The target is a periplasmic heavy metal sensor from Cytophagales, or possibly one domain of it. Its site is mostly helical, mixing hydrophobic and charged side chains, with a loop segment alongside.

Target sequence: MKKSFIILALVSLSAASAHAQVPAPTAAMQAAVSSQTQRLTQELGLSADQQTRLRKVLLLTRQHMDADRAAHQGDPAGLQTAMAFDRAKSDELIRGVLTPAQYVRYQQNKAARIGQLHTVAH

The binder is an antibody Fv that starts as: VH: QVQLVQSGAEVKKPGASVKVSCKAFGYTSDEISDHWVRQAPGQGLEWVGWIIDLFDLTNYAQKFQGRVTMTRDTSISTAYMELSRLRSDDTAVYYCARAEIMRSAFDIWGQGTMVTVSS VL: DIQMTQSPSSVSASVGDRVTIACRASESVGTFLNWYQQRPGKAPQLLIYAASNLHSGVPSRFSGSGSGTDFTLTINSLQPEDFATYYCQQVKRSTWTFGGGTKLEIK

Co-folded model of the target and the binder:
Amino acid sequence: MKKSFIILALVSLSAASAHAQVPAPTAAMQAAVSSQTQRLTQELGLSADQQTRLRKVLLLTRQHMDADRAAHQGDPAGLQTAMAFDRAKSDELIRGVLTPAQYVRYQQNKAARIGQLHTVAH
Amino acid sequence: QVQLVQSGAEVKKPGASVKVSCKAFGYTSDEISDHWVRQAPGQGLEWVGWIIDLFDLTNYAQKFQGRVTMTRDTSISTAYMELSRLRSDDTAVYYCARAEIMRSAFDIWGQGTMVTVSS
Amino acid sequence: DIQMTQSPSSVSASVGDRVTIACRASESVGTFLNWYQQRPGKAPQLLIYAASNLHSGVPSRFSGSGSGTDFTLTINSLQPEDFATYYCQQVKRSTWTFGGGTKLEIK
């Protein structure tokens, strides 16, 4: 119930039913999103309109992942679950930006990148 | 407190169109997706689609593709769903619902709008 | 599209009973599954999100479990206000499909 959220609003708001408060984007997030968008443009042949929409999706995703890290300090299993949820929702939005052919290619390239992440320390 | 208020009941003939509105009251973030869900009399819930104004994106269920258009007027905090070429099996209560874009859970629903399609 | 099958389609139970409702997806949806309660003549209300997390204000007698293709909603110690229809919904893929519903009737 919204009334039970009042205590959290007096200290720090971590979730709200109809509107979410996530950390403002940092310069580092924006730089990472720009780099990621540039790579995906080259790989997928994105239009300027697709690039604009993709940047917004990617930025929102990183803001939510940062909020998940703040909410799950000392809870590594919970953090992994929350971040997996964020990535899956981000992927659904990306699917809406891309053509079907671009999305297939995006999924193939993402699987290859995930495999490389296992060999690099987080 | 956020509240969704929908337009009133409609009676339409087959072949017509209907446009249902959903006005939000209270504080809202622009990181919101607006969804439409319908329920035929005595039947279950059926997702129609969503609009995310922030990304200028829509996504419609396959069975409605080509007959549904979802729009938003942010200046009056109102989402719209227009369904064209109505037929009798479009008779249903149409609900609007909101989710935070990244959550995909419908925690706020409008009261529903009955649309009746009959000759 | 991912199809969601609920069982049973209806169940009769007494106050105080434990009731379980099943939901099966035609392909894996991970934990991207929600449960809703709809009382007669009312809009649906969120009960559980991400398979197992209770929405704010939902009584602890409700619980959700499962991942992948098989999910369960459990109501412990059924109360008179729990007479309603319950829906699962997958939210992993492009068309967010609902199960057919389970009508819970009080004996």

All structures and binding outcomes here are computed predictions, not laboratory measurements. Numbering runs sequentially along each chain, and each trial modifies the parent, the best design so far.

What is the predicted binding consequence of heavy-chain Glu100Leu? None. In CDR-H3, the glutamate only grazes target His19 and Ala20, whereas leucine packs against His19. The pose shifts and heavy-chain Asp107 hydrogen-bonds to that histidine, but the added contacts bring no clear benefit, and the parent stays.

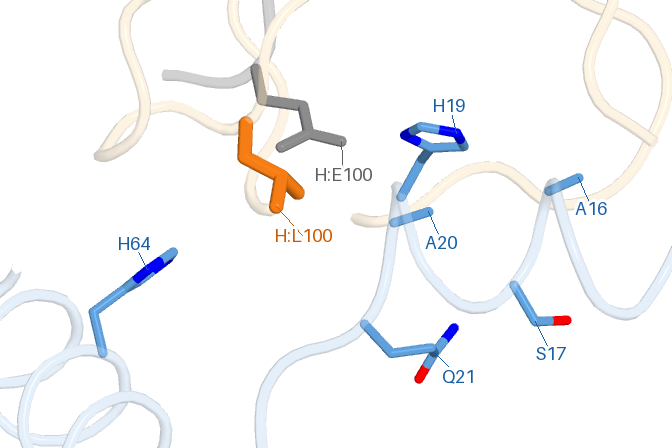
Heavy-chain Glu100Leu, with the old side chain gray, the new one orange, and target residues including His19, Ala20 and His64 blue. Only one of the repeated predictions is pictured each time, with dashes for its possible hydrogen bonds; the text follows the consensus of the predictions, so the two can differ.

What happens to binding with heavy-chain Ala105Pro? It likely stays put. Neither residue makes lasting contact with the target from this CDR-H3 position, although the pose moves. Alanine is retained.

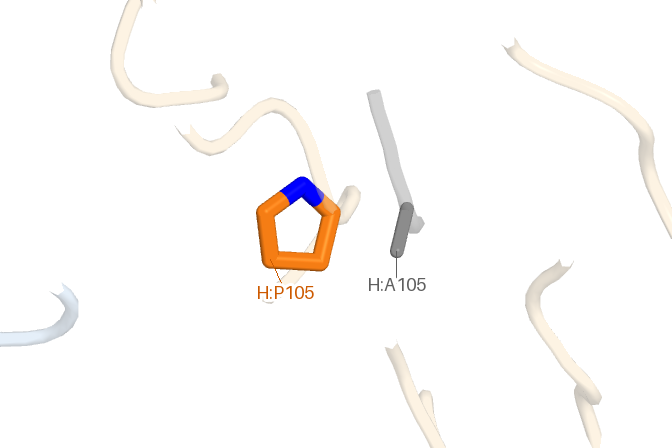
Heavy-chain Ala105Pro, with no target residue near enough to draw.

Is light-chain Gly30Leu likely to harm binding? No, it is likely beneficial. Neither residue steadily touches the target, but the pose shifts, heavy-chain Asn59 hydrogen-bonds to target Glu92, and light-chain Phe32 reaches target Ala84. Replacing a flexible glycine may help indirectly by shaping CDR-L1. This variant becomes the parent.

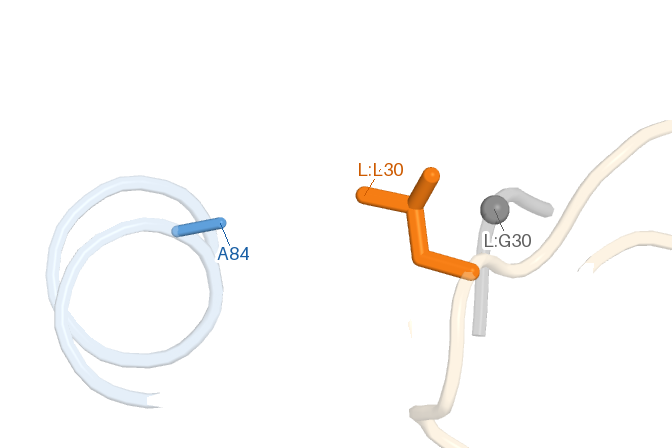
Light-chain Gly30Leu, shown with target Ala84.

How would you sum up the predicted effect of heavy-chain Phe55Leu + light-chain Phe32Leu? A large improvement. In CDR-H2, heavy-chain Leu55 still packs against target Lys56, Val57 and Leu93 but gives up Leu60. Light-chain Leu32 keeps target Phe85 and Ala88 and trades Ala84 for Lys89. Smaller hydrophobic side chains may seat better against these helices, though this trial cannot divide the credit. Both are carried forward.

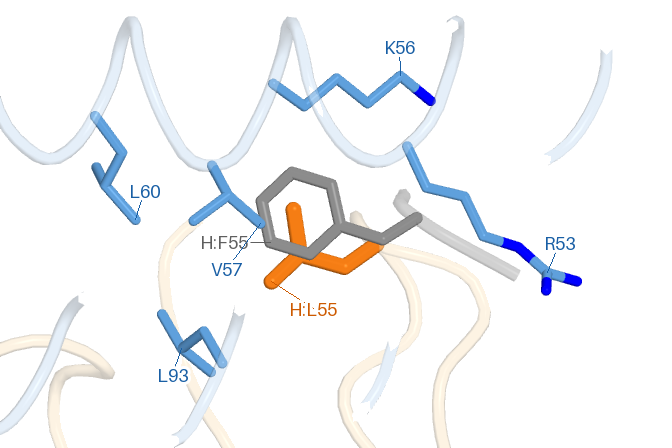
Heavy-chain Phe55Leu among target Arg53, Lys56, Val57, Leu60 and Leu93.

What happens to binding with heavy-chain Leu55Gln + Asp56Pro? It likely drops sharply. Glutamine exchanges the leucine's packing against target Lys56, Val57 and Leu93 for a backbone hydrogen bond to Arg53. Proline loses the aspartate's packing and salt bridge with target Arg53. Lost hydrophobic contact, a distorted CDR-H2 or both could be responsible. Neither is kept.

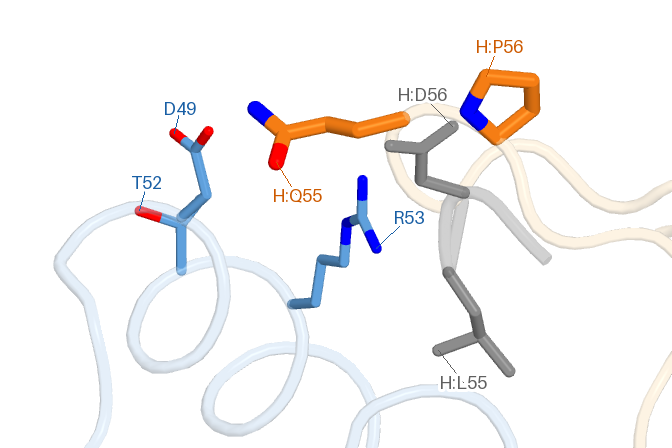
Heavy-chain Leu55Gln + Asp56Pro near target Asp49, Thr52 and Arg53, with the old binder laid onto the new pose.

Is heavy-chain Asp30Pro + Glu31Met likely to be harmful? No, likely neutral. Position 30 in CDR-H1 has no steady target contact either way, while methionine keeps the glutamate's contact with target Leu60 and adds Val22. Heavy-chain Glu100 also gains a hydrogen bond to target His64, without evident benefit. The parent is unchanged.

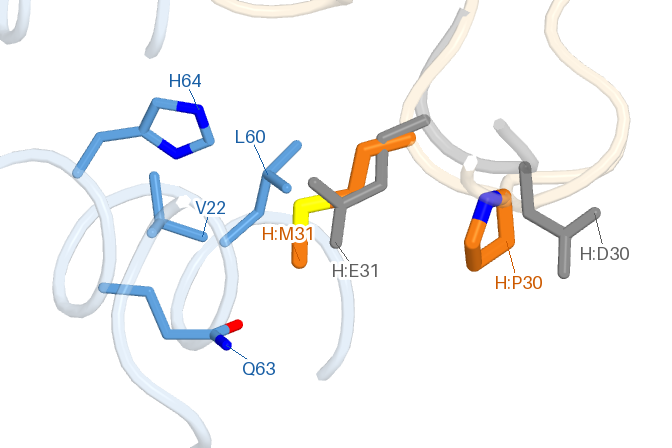
Heavy-chain Asp30Pro + Glu31Met with target Val22, Leu60, Gln63 and His64.

What is the expected binding consequence of heavy-chain Leu54Asp + light-chain Thr31Trp? A steep decline. Aspartate keeps the backbone hydrogen bond to target Lys56 and adds a salt bridge, while tryptophan extends the threonine's packing from target Thr81 to Ala84 as well. These local gains do not explain the result. The cost may lie in the shifted pose, where light-chain Leu32 stops packing against target Lys89, and heavy-chain Asp56 against target Arg53. Both substitutions are dropped.

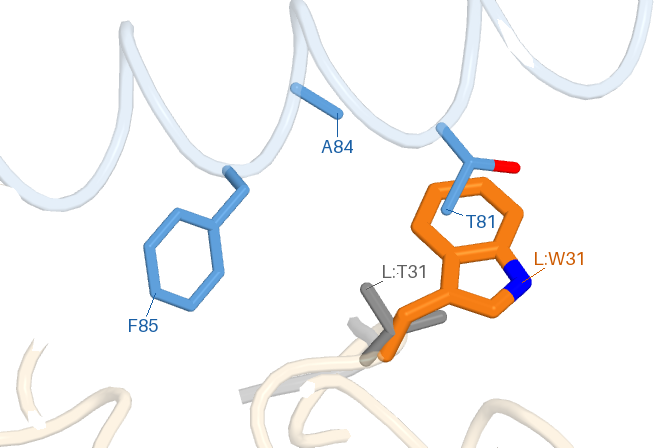
Light-chain Thr31Trp beside target Thr81, Ala84 and Phe85.

How does binding respond to heavy-chain Glu31Trp + light-chain Leu32Trp? It likely goes down. Heavy-chain Trp31 rests against target Leu60, as glutamate does. Light-chain Trp32 contacts target Ala84, Phe85 and Ala88 but, like the earlier phenylalanine, misses Lys89. Salt bridges also rearrange as the pose moves. A bulky ring may fit poorly at light-chain position 32, though neither substitution is tested alone. The parent stands.

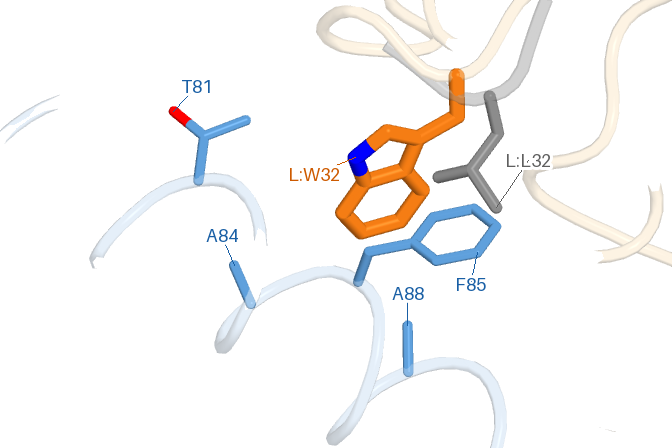
Light-chain Leu32Trp with target Thr81, Ala84, Phe85 and Ala88, the old binder overlaid on the new pose.

Is heavy-chain Thr28Trp + light-chain Lys92Asn likely to hurt binding? No, it is likely neutral. Heavy-chain position 28 forms no stable contact with either side chain. In CDR-L3, the lysine only brushes target Glu92, and the asparagine target Ala88. Light-chain Ser94 loses its backbone hydrogen bond to target Glu92 at no apparent net cost. The pair is not adopted.

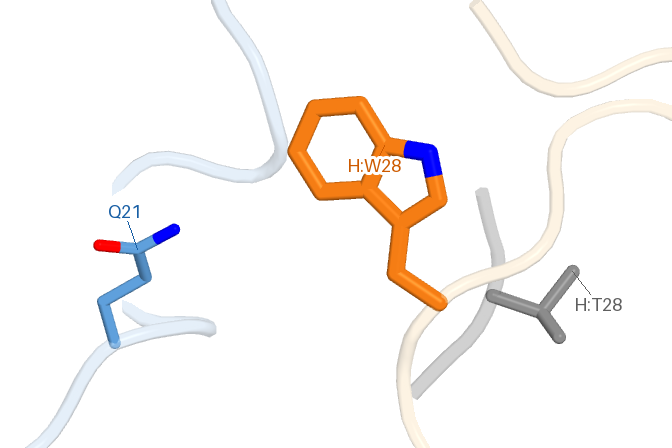
Heavy-chain Thr28Trp with target Gln21, the old binder overlaid on the new pose.

Which word describes the predicted effect of light-chain Ser94Thr + Thr95Pro? Improvement. Threonine preserves the serine's backbone hydrogen bond to target Glu92 and adds backbone and side-chain hydrogen bonds to target Arg95. Light-chain position 95 makes no steady contact before or after, but proline may hold CDR-L3 in a suitable shape. Elsewhere, heavy-chain Trp50 gains packing against target Glu92, and heavy-chain Asp56 loses its salt bridge to target Arg53. The substitutions enter the parent together, their separate contributions unknown.

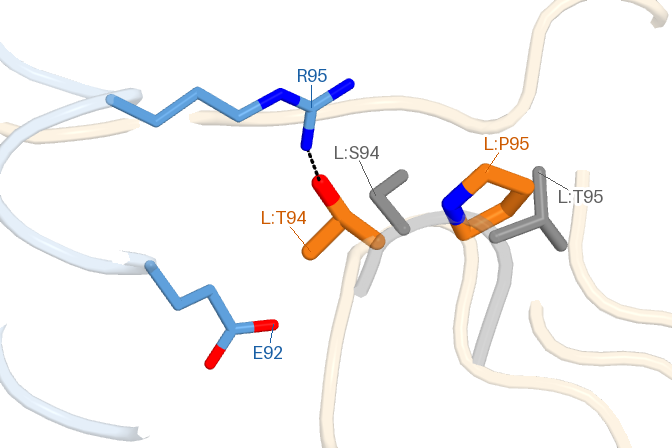
Light-chain Ser94Thr + Thr95Pro with target Glu92 and Arg95, the old binder overlaid on the new pose.

What happens to binding with light-chain Thr31Ser? It likely holds steady. Both small hydroxyl side chains merely skim target Thr81 and Phe85, so the methyl group seems to matter little. Threonine stays.

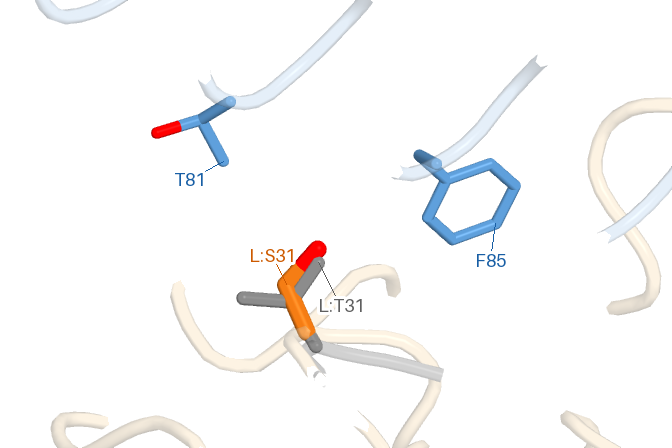
Light-chain Thr31Ser near target Thr81 and Phe85.

Is heavy-chain Leu57Asp likely to be harmful to binding? No, likely neutral. Leucine lies against target Gly96 and Val97, whereas aspartate scarcely reaches Gly96. Heavy-chain Asp56 also loses its backbone hydrogen bond to target Arg53. These contacts appear dispensable, though the parent keeps its leucine.

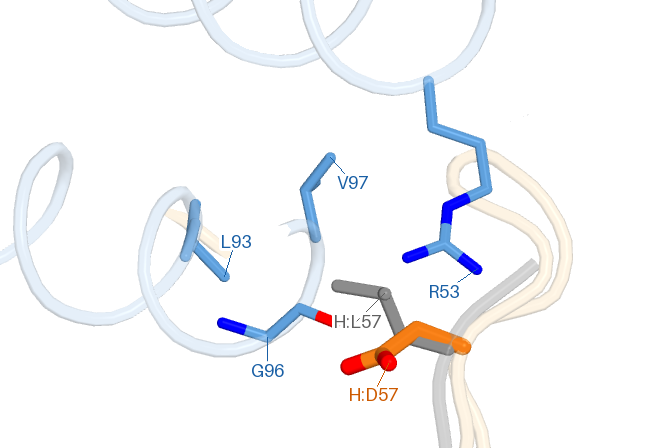
Heavy-chain Leu57Asp with target Arg53, Leu93, Gly96 and Val97.

What is predicted for binding with heavy-chain Ser104Gln + light-chain Thr94Asp? Decline. Glutamine still packs against target Lys89 but lacks the serine's hydrogen bond. Aspartate replaces the threonine's hydrogen bonds with a salt bridge to target Arg95, while placing a negative charge beside target Glu92. Lost hydrogen bonds and charge repulsion are both plausible causes. Neither substitution is retained.

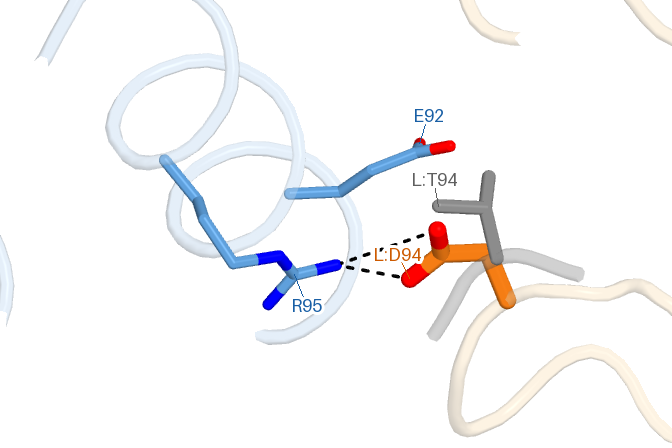
Light-chain Thr94Asp with target Glu92 and Arg95.

What does light-chain Leu32Phe do to binding? It likely weakens it greatly. The ring keeps contact with target Phe85 but touches Ala88 instead of Lys89, and heavy-chain Trp50 loses its packing against target Glu92. This single reversal isolates the value of leucine, whose branched side chain may fit better between target Phe85 and the hydrocarbon stem of Lys89. Leucine remains.

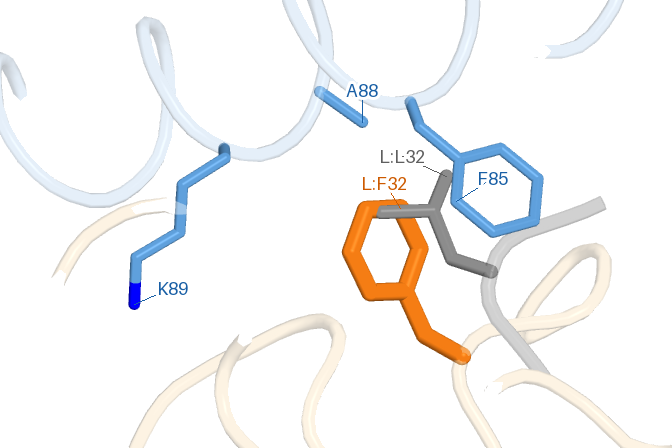
Light-chain Leu32Phe beside target Phe85, Ala88 and Lys89.

Is heavy-chain Met102Gly + Arg103Leu likely to harm binding? Yes, likely severely. Methionine spans target Leu60, His64, Asp86 and Lys89, whereas glycine offers only a backbone hydrogen bond to Lys89. Leucine loses the arginine's hydrogen bond to the backbone of target Ala18 and makes only glancing contacts. Heavy-chain Ile101 also leaves target Leu93. Lost CDR-H3 packing is a plausible cause, though either substitution could contribute, and both are discarded.

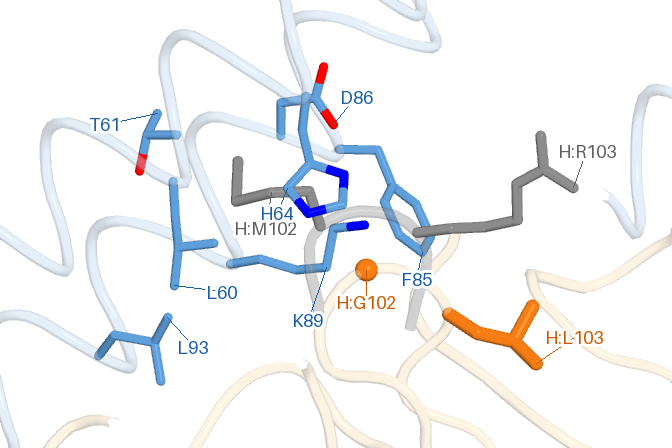
Heavy-chain Met102Gly + Arg103Leu with target residues including Leu60, His64, Phe85, Asp86 and Lys89.

The best design overall combines heavy-chain Phe55Leu with light-chain Gly30Leu + Phe32Leu + Ser94Thr + Thr95Pro, and is predicted to bind far better than the start, with a confidently modelled interface.

Final sequence: VH: QVQLVQSGAEVKKPGASVKVSCKAFGYTSDEISDHWVRQAPGQGLEWVGWIIDLLDLTNYAQKFQGRVTMTRDTSISTAYMELSRLRSDDTAVYYCARAEIMRSAFDIWGQGTMVTVSS VL: DIQMTQSPSSVSASVGDRVTIACRASESVLTLLNWYQQRPGKAPQLLIYAASNLHSGVPSRFSGSGSGTDFTLTINSLQPEDFATYYCQQVKRTPWTFGGGTKLEIK

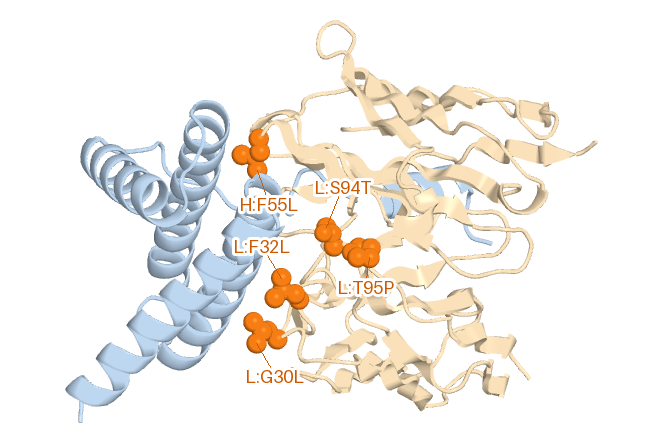
The final complex, with the target pale blue, the binder pale orange, and side chains that differ from the start as orange spheres.

The predictions favor aliphatic side chains against this target's helices, supported by hydrogen bonds. The clearest preference is for leucine at light-chain position 32, against target Phe85 and Lys89. Leucine also beats glycine at light-chain position 30, apparently indirectly.

With less certainty, because the substitutions come in pairs, the predictions favor heavy-chain Leu55 against target Val57 and Leu93, and a long, flexible heavy-chain Met102 between target Leu60 and Lys89, next to heavy-chain Arg103. Small hydroxyl side chains appear to suit heavy-chain position 104, facing target Lys89, and light-chain position 94, where threonine followed by proline engages target Glu92 and Arg95.

The predictions argue against aromatic rings at light-chain position 32 and, more tentatively, against removing hydrophobic packing at heavy-chain positions 55 and 102 or placing an acid beside target Glu92. Extra contacts or salt bridges alone are no assurance of better predicted binding.